# Changes to an antibody Fv against a bacterial Rieske domain-containing protein

An aspartate on a strand of the target, a bacterial Rieske domain-containing protein, is the landmark of this site: the starting antibody's CDR-H3 loop meets it with both a salt bridge and hydrogen bonds.

Target sequence: MAGFVPVLTTPELGPGEMREVHAHGRDLLLVNVGQTYYALDARCPDDGTNLAREGRLTGTVLLCPRDDSAFEVRTGERLAPAGRPPLGRYAIRVEENTIAVGPRLS

Starting Fv: VH: EVQLQQSGPELVKPGASVKMSCKASGYTFTNYDMHWVKQKPGQGLEWIGYIDPENGDTKYNEKFKGKATLTSDKSSSTAYMELSSLTSEDSAVYYCARSGASVYWGQGTLVTVSA VL: DIVMTQSPATLSVTPGDRVSLSCRASQSIELYLHWYRQKSHESPRLLIKYATFLNSGIPSRFSGSGSGSDFTLSINSVEPEDVGVYYCQNIYVSVSTFGSGTKLEIK

The predicted pose of the binder on its target:
Amino acid sequence: MAGFVPVLTTPELGPGEMREVHAHGRDLLLVNVGQTYYALDARCPDDGTNLAREGRLTGTVLLCPRDDSAFEVRTGERLAPAGRPPLGRYAIRVEENTIAVGPRLS
Amino acid sequence: EVQLQQSGPELVKPGASVKMSCKASGYTFTNYDMHWVKQKPGQGLEWIGYIDPENGDTKYNEKFKGKATLTSDKSSSTAYMELSSLTSEDSAVYYCARSGASVYWGQGTLVTVSA
Amino acid sequence: DIVMTQSPATLSVTPGDRVSLSCRASQSIELYLHWYRQKSHESPRLLIKYATFLNSGIPSRFSGSGSGSDFTLSINSVEPEDVGVYYCQNIYVSVSTFGSGTKLEIK
């Protein structure tokens, strides 16, 4: 399965934590929710806000205070405001404490 | 700061219609849906529907289809709700609310239907 | 339609009490729930968004918990200004519903 880039180890990203990582020529957001990892675009599609720095995570909901937006981290789906672009979502593989990011899923 | 200023109270007769307004400021009007909520005196909150001011798309609670009509005007950043065929059951305070990750409310418009 | 059931209907307390207000959805709404307080003759005020996130400007004595179909709003030390009616709102799908409310009173 070519295209997976190691970015972090599991001890480096605890539950409820987010971290900006670089993979596939882009800055991505890596999120740990309940020992499940997700990879998303690090930038809000509306205004380019860096969600790794300015985002706030509650459960699976990622909030951007700057533009009052919300996203579902499991799917990248935009929750608010309606009718605006989602975040890109990327494949994740975890092997022996290594977290790797794969191709874009959506 | 986000503000929603609603039109003043209305005293109307049964069978008539009323159109109220909700003027938005402090944000890009077309980026957020505008919701409308009914509250009869001493009672709870009842969702009426929303309008997407970017394209005019609406969604209604089935209970209010045929009763409420939602419109908006991009150029004045104003949302409107028209209530038709008024009865005493329509006497209530009506709120507009802008829905983003946070929700901001107008001050409400009191409608009193009296013979 | 998703029915939101709030309990108790009325809660009478003494200032300083810790209280918990319940909201139950008829099916899972994940974390997609808001909590409001409405004081007499005022618009509702958003307290908690997405079940657990304290809204800006809301005192830290308020907190939200739960997910799926069972949600709780907690006030760790009630103050007299907290009198009002508390509503939960389902925001899971484009069609929204509110709970019937819990009235909080001071004894």

All structures and effects on binding described here are computed, so they are plausible estimates rather than measurements. Numbering is sequential along each chain and follows no antibody scheme. Antibody residues are marked heavy or light, and all others belong to the target.

The aspartate is Asp68. Elsewhere, CDR-H1 meets the loop carrying Pro81 and Arg84, while the light chain covers a hydrophobic patch at Val61, Leu63, Ala70 and Leu79. The starting Fv is the first working design.

Step 1. Heavy N31E and A101S are strongly disfavored by the calculation. In the working design, heavy Asn31 hydrogen-bonds to Arg84, and heavy Ala101 lies against Asp68 and Ser69, bonding to Asp68 through its backbone. The variant cannot be placed reliably on the target, so neither change can be singled out.

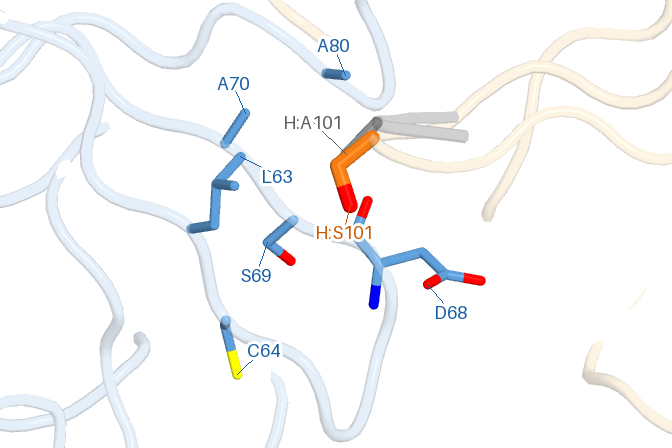
Heavy A101S beside Asp68, Ser69 and Ala70, with the old side chain gray, the new one orange and target residues blue. The close-ups each come from a single predicted structure, whose polar contacts are dashed; only those that persist from model to model count as bonds in the text.

Step 2. With heavy N31R and E54Y, the modelled interface improves. Heavy Arg31 trades the asparagine's contacts with Arg84 for a hydrogen bond from its backbone. In CDR-H2, heavy Tyr54 grazes Arg84, whereas the glutamate had no stable contact. These modest contacts do not explain the gain. Both changes enter the working design.

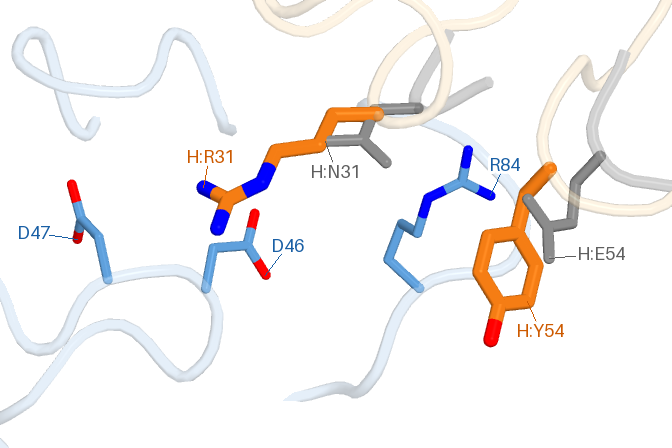
Heavy N31R and E54Y with Asp46, Asp47 and Arg84.

Step 3. Light Y50T and F53Y are predicted to impair binding severely. In CDR-L2, light Tyr50 covers Val61, Leu63 and Ala70, and light Phe53 rests on Arg56, Thr58 and Leu63. No dependable complex emerges for the variant. Threonine may cover too little of the hydrophobic patch, or the hydroxyl added at light position 53 may fit poorly.

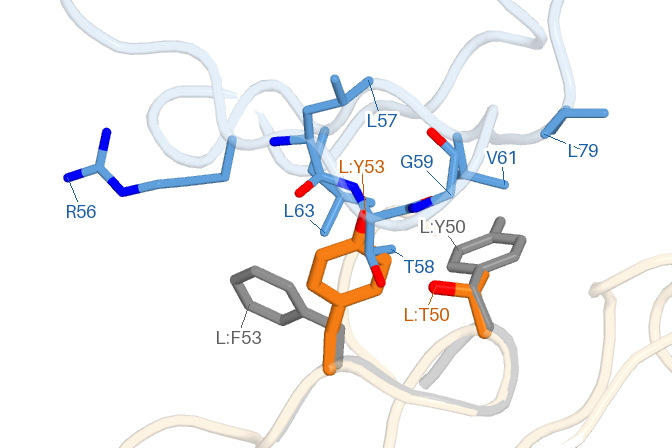
Light Y50T and F53Y overlaid on the earlier pose, near Arg56, Thr58, Val61 and Leu63.

Step 4. Heavy S102T and light T52A are expected to enhance affinity. Heavy Thr102 retains the serine's backbone and side-chain hydrogen bonds to Asp68, and its branched side chain might steady CDR-H3. Light Ala52 gives up a hydrogen bond to Thr58 and only brushes it, so that bond appears dispensable. Both changes are carried forward, their separate contributions unknown.

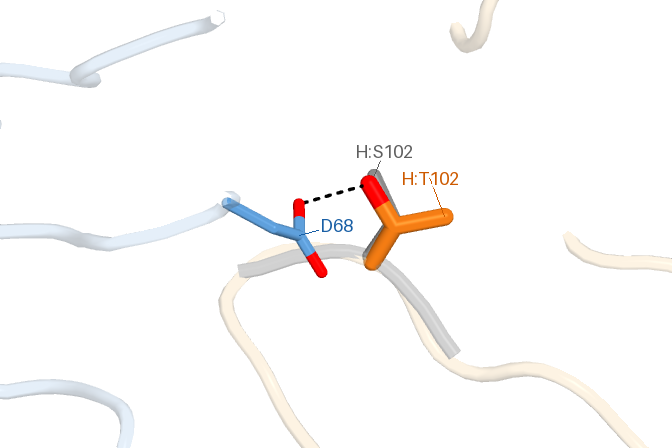
Heavy S102T beside Asp68.

Step 5. The modelled interface deteriorates sharply with heavy R31I and Y32I. In the working design, heavy Arg31 sits near the like-charged Arg84, while heavy Tyr32 hydrogen-bonds to the Asp67 backbone and leans on Pro81. The variant's position is uncertain. Adjacent branched, nonpolar residues may suit this largely polar surface poorly, despite removing a possible repulsion.

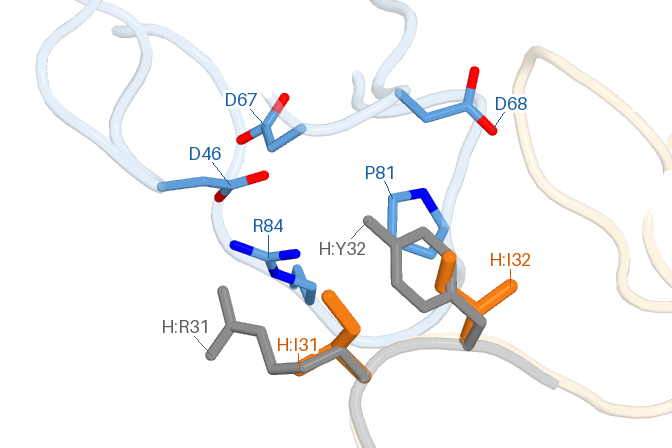
Heavy R31I and Y32I overlaid on the earlier pose, near Asp67, Pro81 and Arg84.

Step 6. Heavy G100V and A101N are expected to hurt considerably. Heavy Gly100 skims Asp68 and Ala80, and heavy Ala101 pairs its backbone with that of Asp68. Larger side chains plausibly obstruct this close approach of CDR-H3, although the variant yields no trustworthy structure to confirm it.

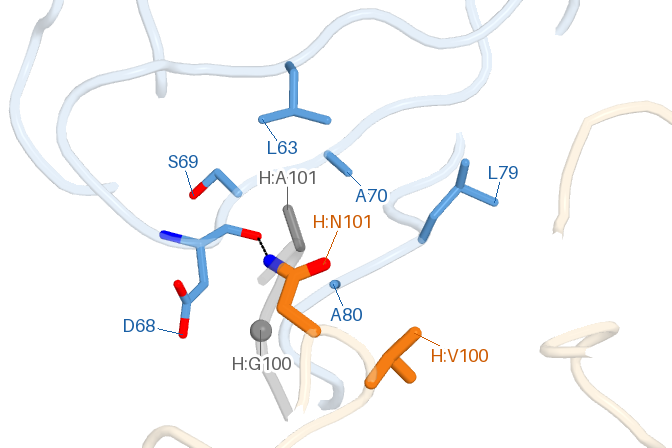
Heavy G100V and A101N with Asp68, Ser69, Ala70 and Ala80.

Step 7. Heavy Y32V and T102K are predicted to reduce affinity greatly. Valine cannot make the tyrosine's hydrogen bond to Asp67. Lysine complements Asp68 in charge, but replaces a short hydroxyl-bearing side chain that already bonds to it. Without a reliable placement, either loss could be responsible.

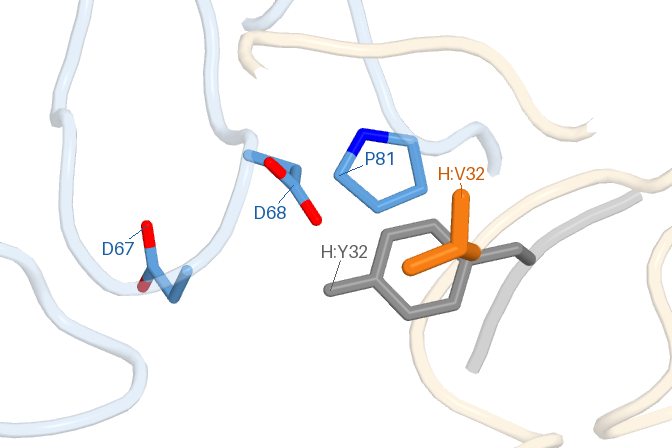
Heavy Y32V beside Asp67, Asp68 and Pro81.

Step 8. Heavy R31E and T102S are heavily disfavored by the calculation. Yet heavy Glu31 turns a like-charge pairing into a salt bridge with Arg84, and heavy Ser102 keeps the hydrogen bonds to Asp68. Light Tyr32 loses its packing on Val61, and part of step 4 is undone, but the contacts hardly explain so large a decline. A new salt bridge does not guarantee a better design.

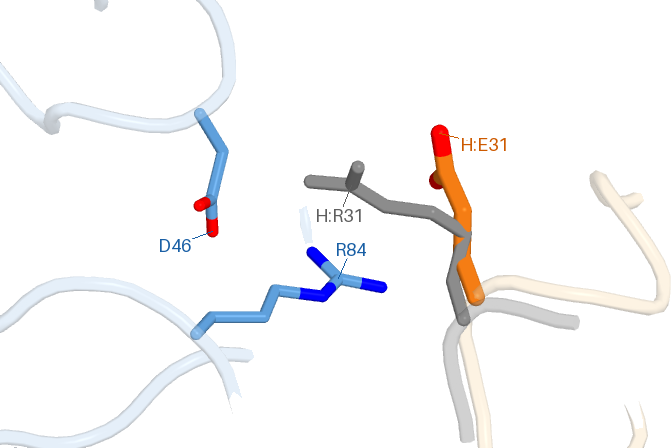
Heavy R31E with Asp46 and Arg84.

Step 9. With heavy R98H and light Y50L, the modelled interface deteriorates badly. Heavy Arg98 supplies the salt bridge to Asp68, which a shorter, mostly neutral histidine is unlikely to preserve. Light Leu50 is hydrophobic but lacks the broad ring that covers Val61, Leu63 and Ala70. The variant has no settled pose, and either change may contribute.

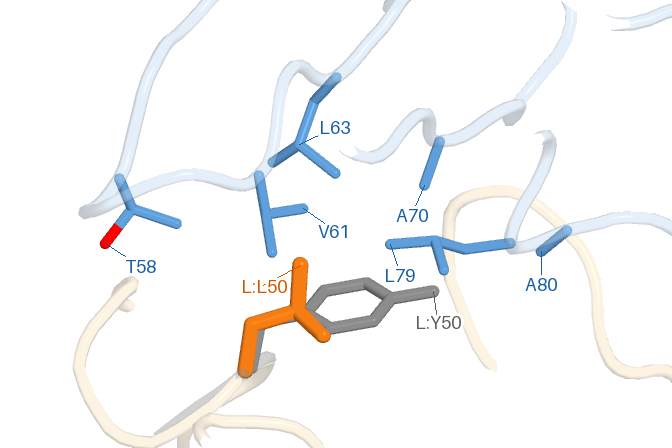
Light Y50L overlaid on the earlier pose, near Val61, Leu63, Ala70 and Leu79.

Step 10. Heavy R31K and G100L are predicted to impair binding greatly. Lysine keeps the positive charge near Arg84, whereas leucine adds bulk where glycine approaches Asp68 and Ala80. The complex is too uncertain to inspect, but together with step 6 this suggests that heavy position 100 needs glycine's small size or flexibility.

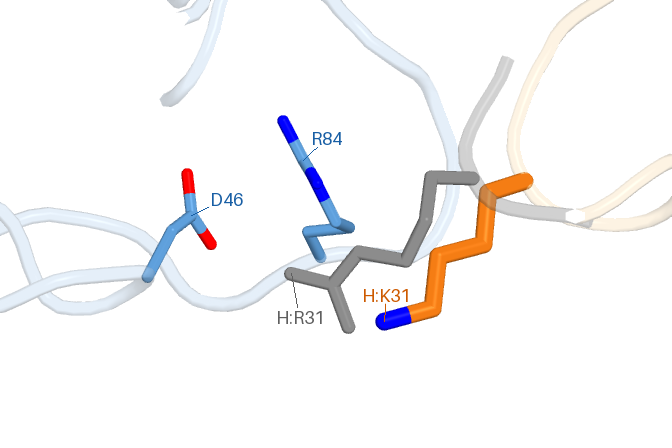
Heavy R31K with Asp46 and Arg84.

Step 11. Heavy R31W and T102H are expected to hurt substantially. Rings replace both the arginine near Arg84 and the threonine bonded to Asp68, and no convincing arrangement is found. As in step 7, a larger residue at heavy position 102 may disrupt those bonds, although the tryptophan could also be at fault.

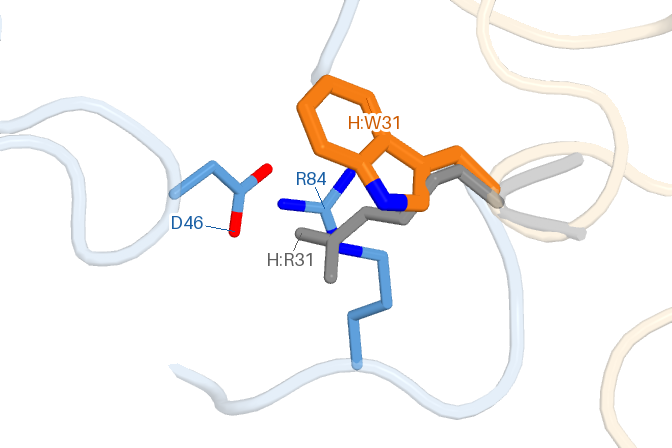
Heavy R31W overlaid on the earlier pose, near Asp46 and Arg84.

Step 12. Heavy S99G and light E30D are favored by the calculation. In CDR-L1, the shorter light Asp30 keeps the salt bridge to Arg74 without lying close to Glu72, which probably eases repulsion. Heavy Gly99 loses a faint contact with Pro81. Elsewhere, heavy Asp33 and heavy Tyr50 now pack against Ala82, while heavy Ala101 leaves Ser69, suggesting a small resettling. Both changes join the working design, and either may drive the gain.

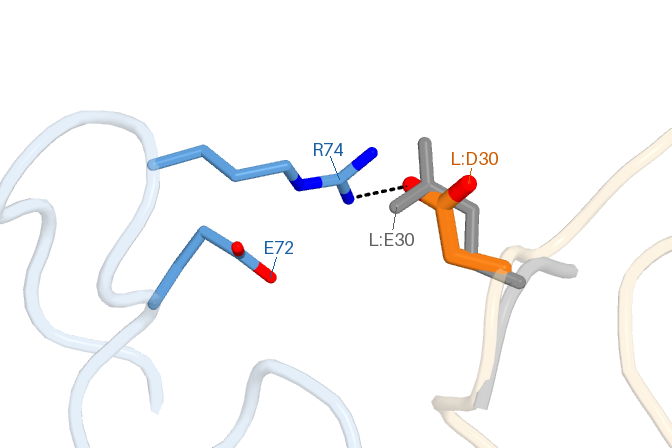
Light E30D with Glu72 and Arg74.

Step 13. Heavy Y32V and D33E leave predicted binding essentially unchanged. Heavy Val32 still touches Pro81 but loses the bond to Asp67, and heavy Glu33 preserves the aspartate's packing on Ala82 and hydrogen bond to its backbone. Valine's tolerance here points toward the lysine as the problem in step 7, though the backgrounds differ. The working design stays as it is.

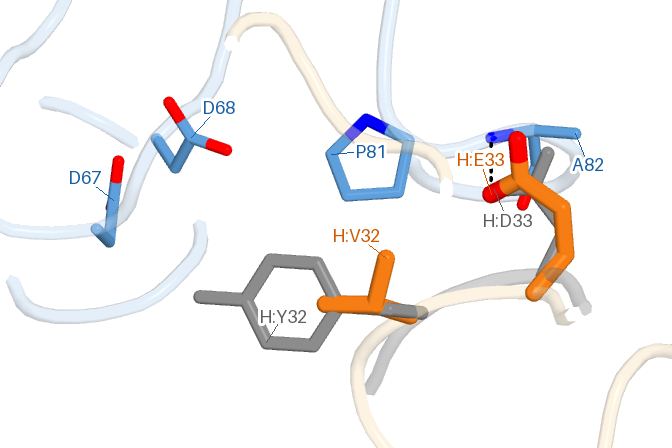
Heavy Y32V and D33E with Asp67, Pro81 and Ala82.

Step 14. Heavy T102P and light Y32F are expected to reduce affinity sharply. Proline has neither the backbone NH nor the hydroxyl that threonine can offer Asp68. Phenylalanine could still cover Val61 and Leu79, but cannot hydrogen-bond to Glu72 as light Tyr32 does. The variant cannot be positioned with confidence, and the two losses cannot be separated.

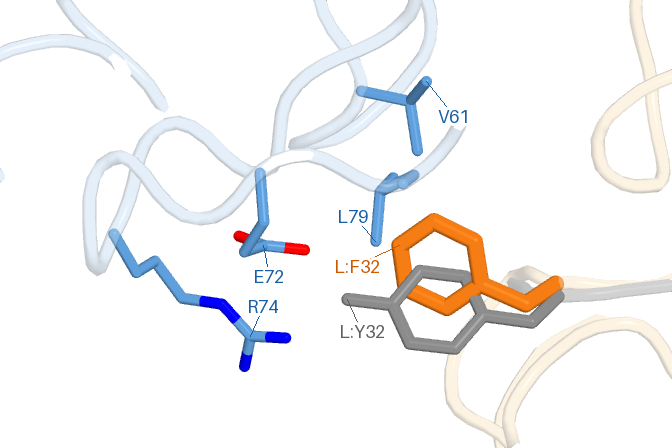
Light Y32F overlaid on the earlier pose, near Val61, Glu72 and Leu79.

Step 15. Heavy R31N and A101S are predicted to impair binding. Heavy Asn31 regains its original contacts with Arg84. Heavy Ser101 keeps the backbone pairing with Asp68 and adds a side-chain bond to that residue's backbone. However, the backbones of heavy Ser101 and heavy Thr102 no longer bond to the Asp68 side chain. This may account for the decline, although part of step 2 is also reversed. Neither change is kept.

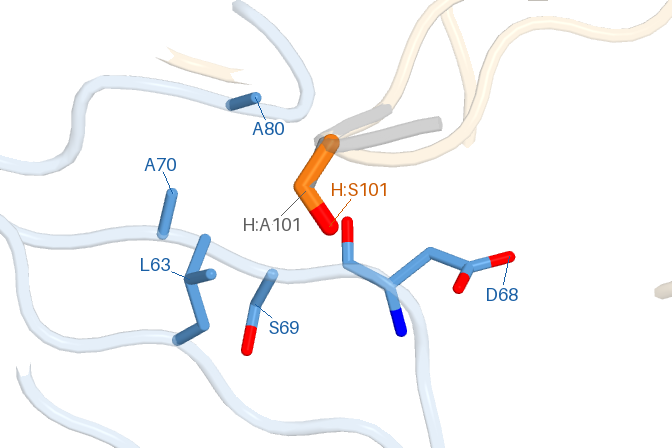
Heavy A101S with Asp68, Ser69 and Ala70.

The best design is the one from step 12, carrying heavy N31R, E54Y, S99G and S102T with light E30D and T52A. It is strongly favored over the start by the calculation, and its interface is modelled with confidence.

Final Fv: VH: EVQLQQSGPELVKPGASVKMSCKASGYTFTRYDMHWVKQKPGQGLEWIGYIDPYNGDTKYNEKFKGKATLTSDKSSSTAYMELSSLTSEDSAVYYCARGGATVYWGQGTLVTVSA VL: DIVMTQSPATLSVTPGDRVSLSCRASQSIDLYLHWYRQKSHESPRLLIKYAAFLNSGIPSRFSGSGSGSDFTLSINSVEPEDVGVYYCQNIYVSVSTFGSGTKLEIK

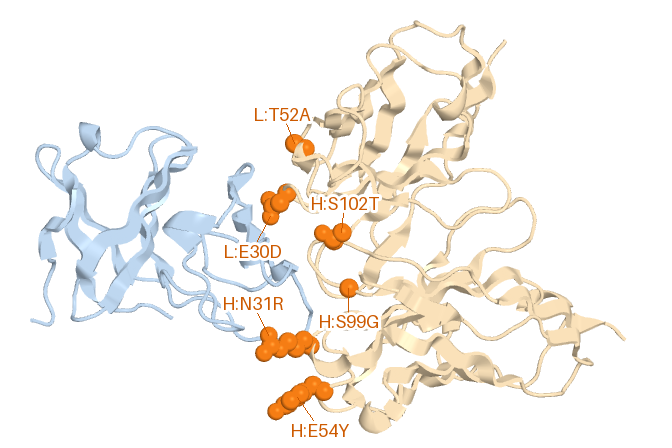
The whole final complex, with the target pale blue, the antibody pale orange and side chains that differ from the start as orange spheres.

The predictions favor a compact CDR-H3 around Asp68: heavy Arg98 for the salt bridge, small heavy Gly100 and heavy Ala101 for a close backbone approach, and heavy Thr102 for hydrogen bonding. Over the hydrophobic patch they favor aromatic rings at light positions 32, 50 and 53, with the hydroxyl of light Tyr32 reaching Glu72 and a short acid at light position 30 meeting Arg74. The loop from Pro81 to Arg84 is held by the CDR-H1 backbone, by packing from heavy positions 32, 33 and 50, and by a salt bridge from heavy Asp52.

Because every change is tested in a pair, these preferences remain inferences. With that limit, the predictions argue against added bulk at heavy positions 100 to 102, proline at heavy position 102, a smaller residue at light position 50, and glutamate at heavy position 31, despite its apparent match to Arg84.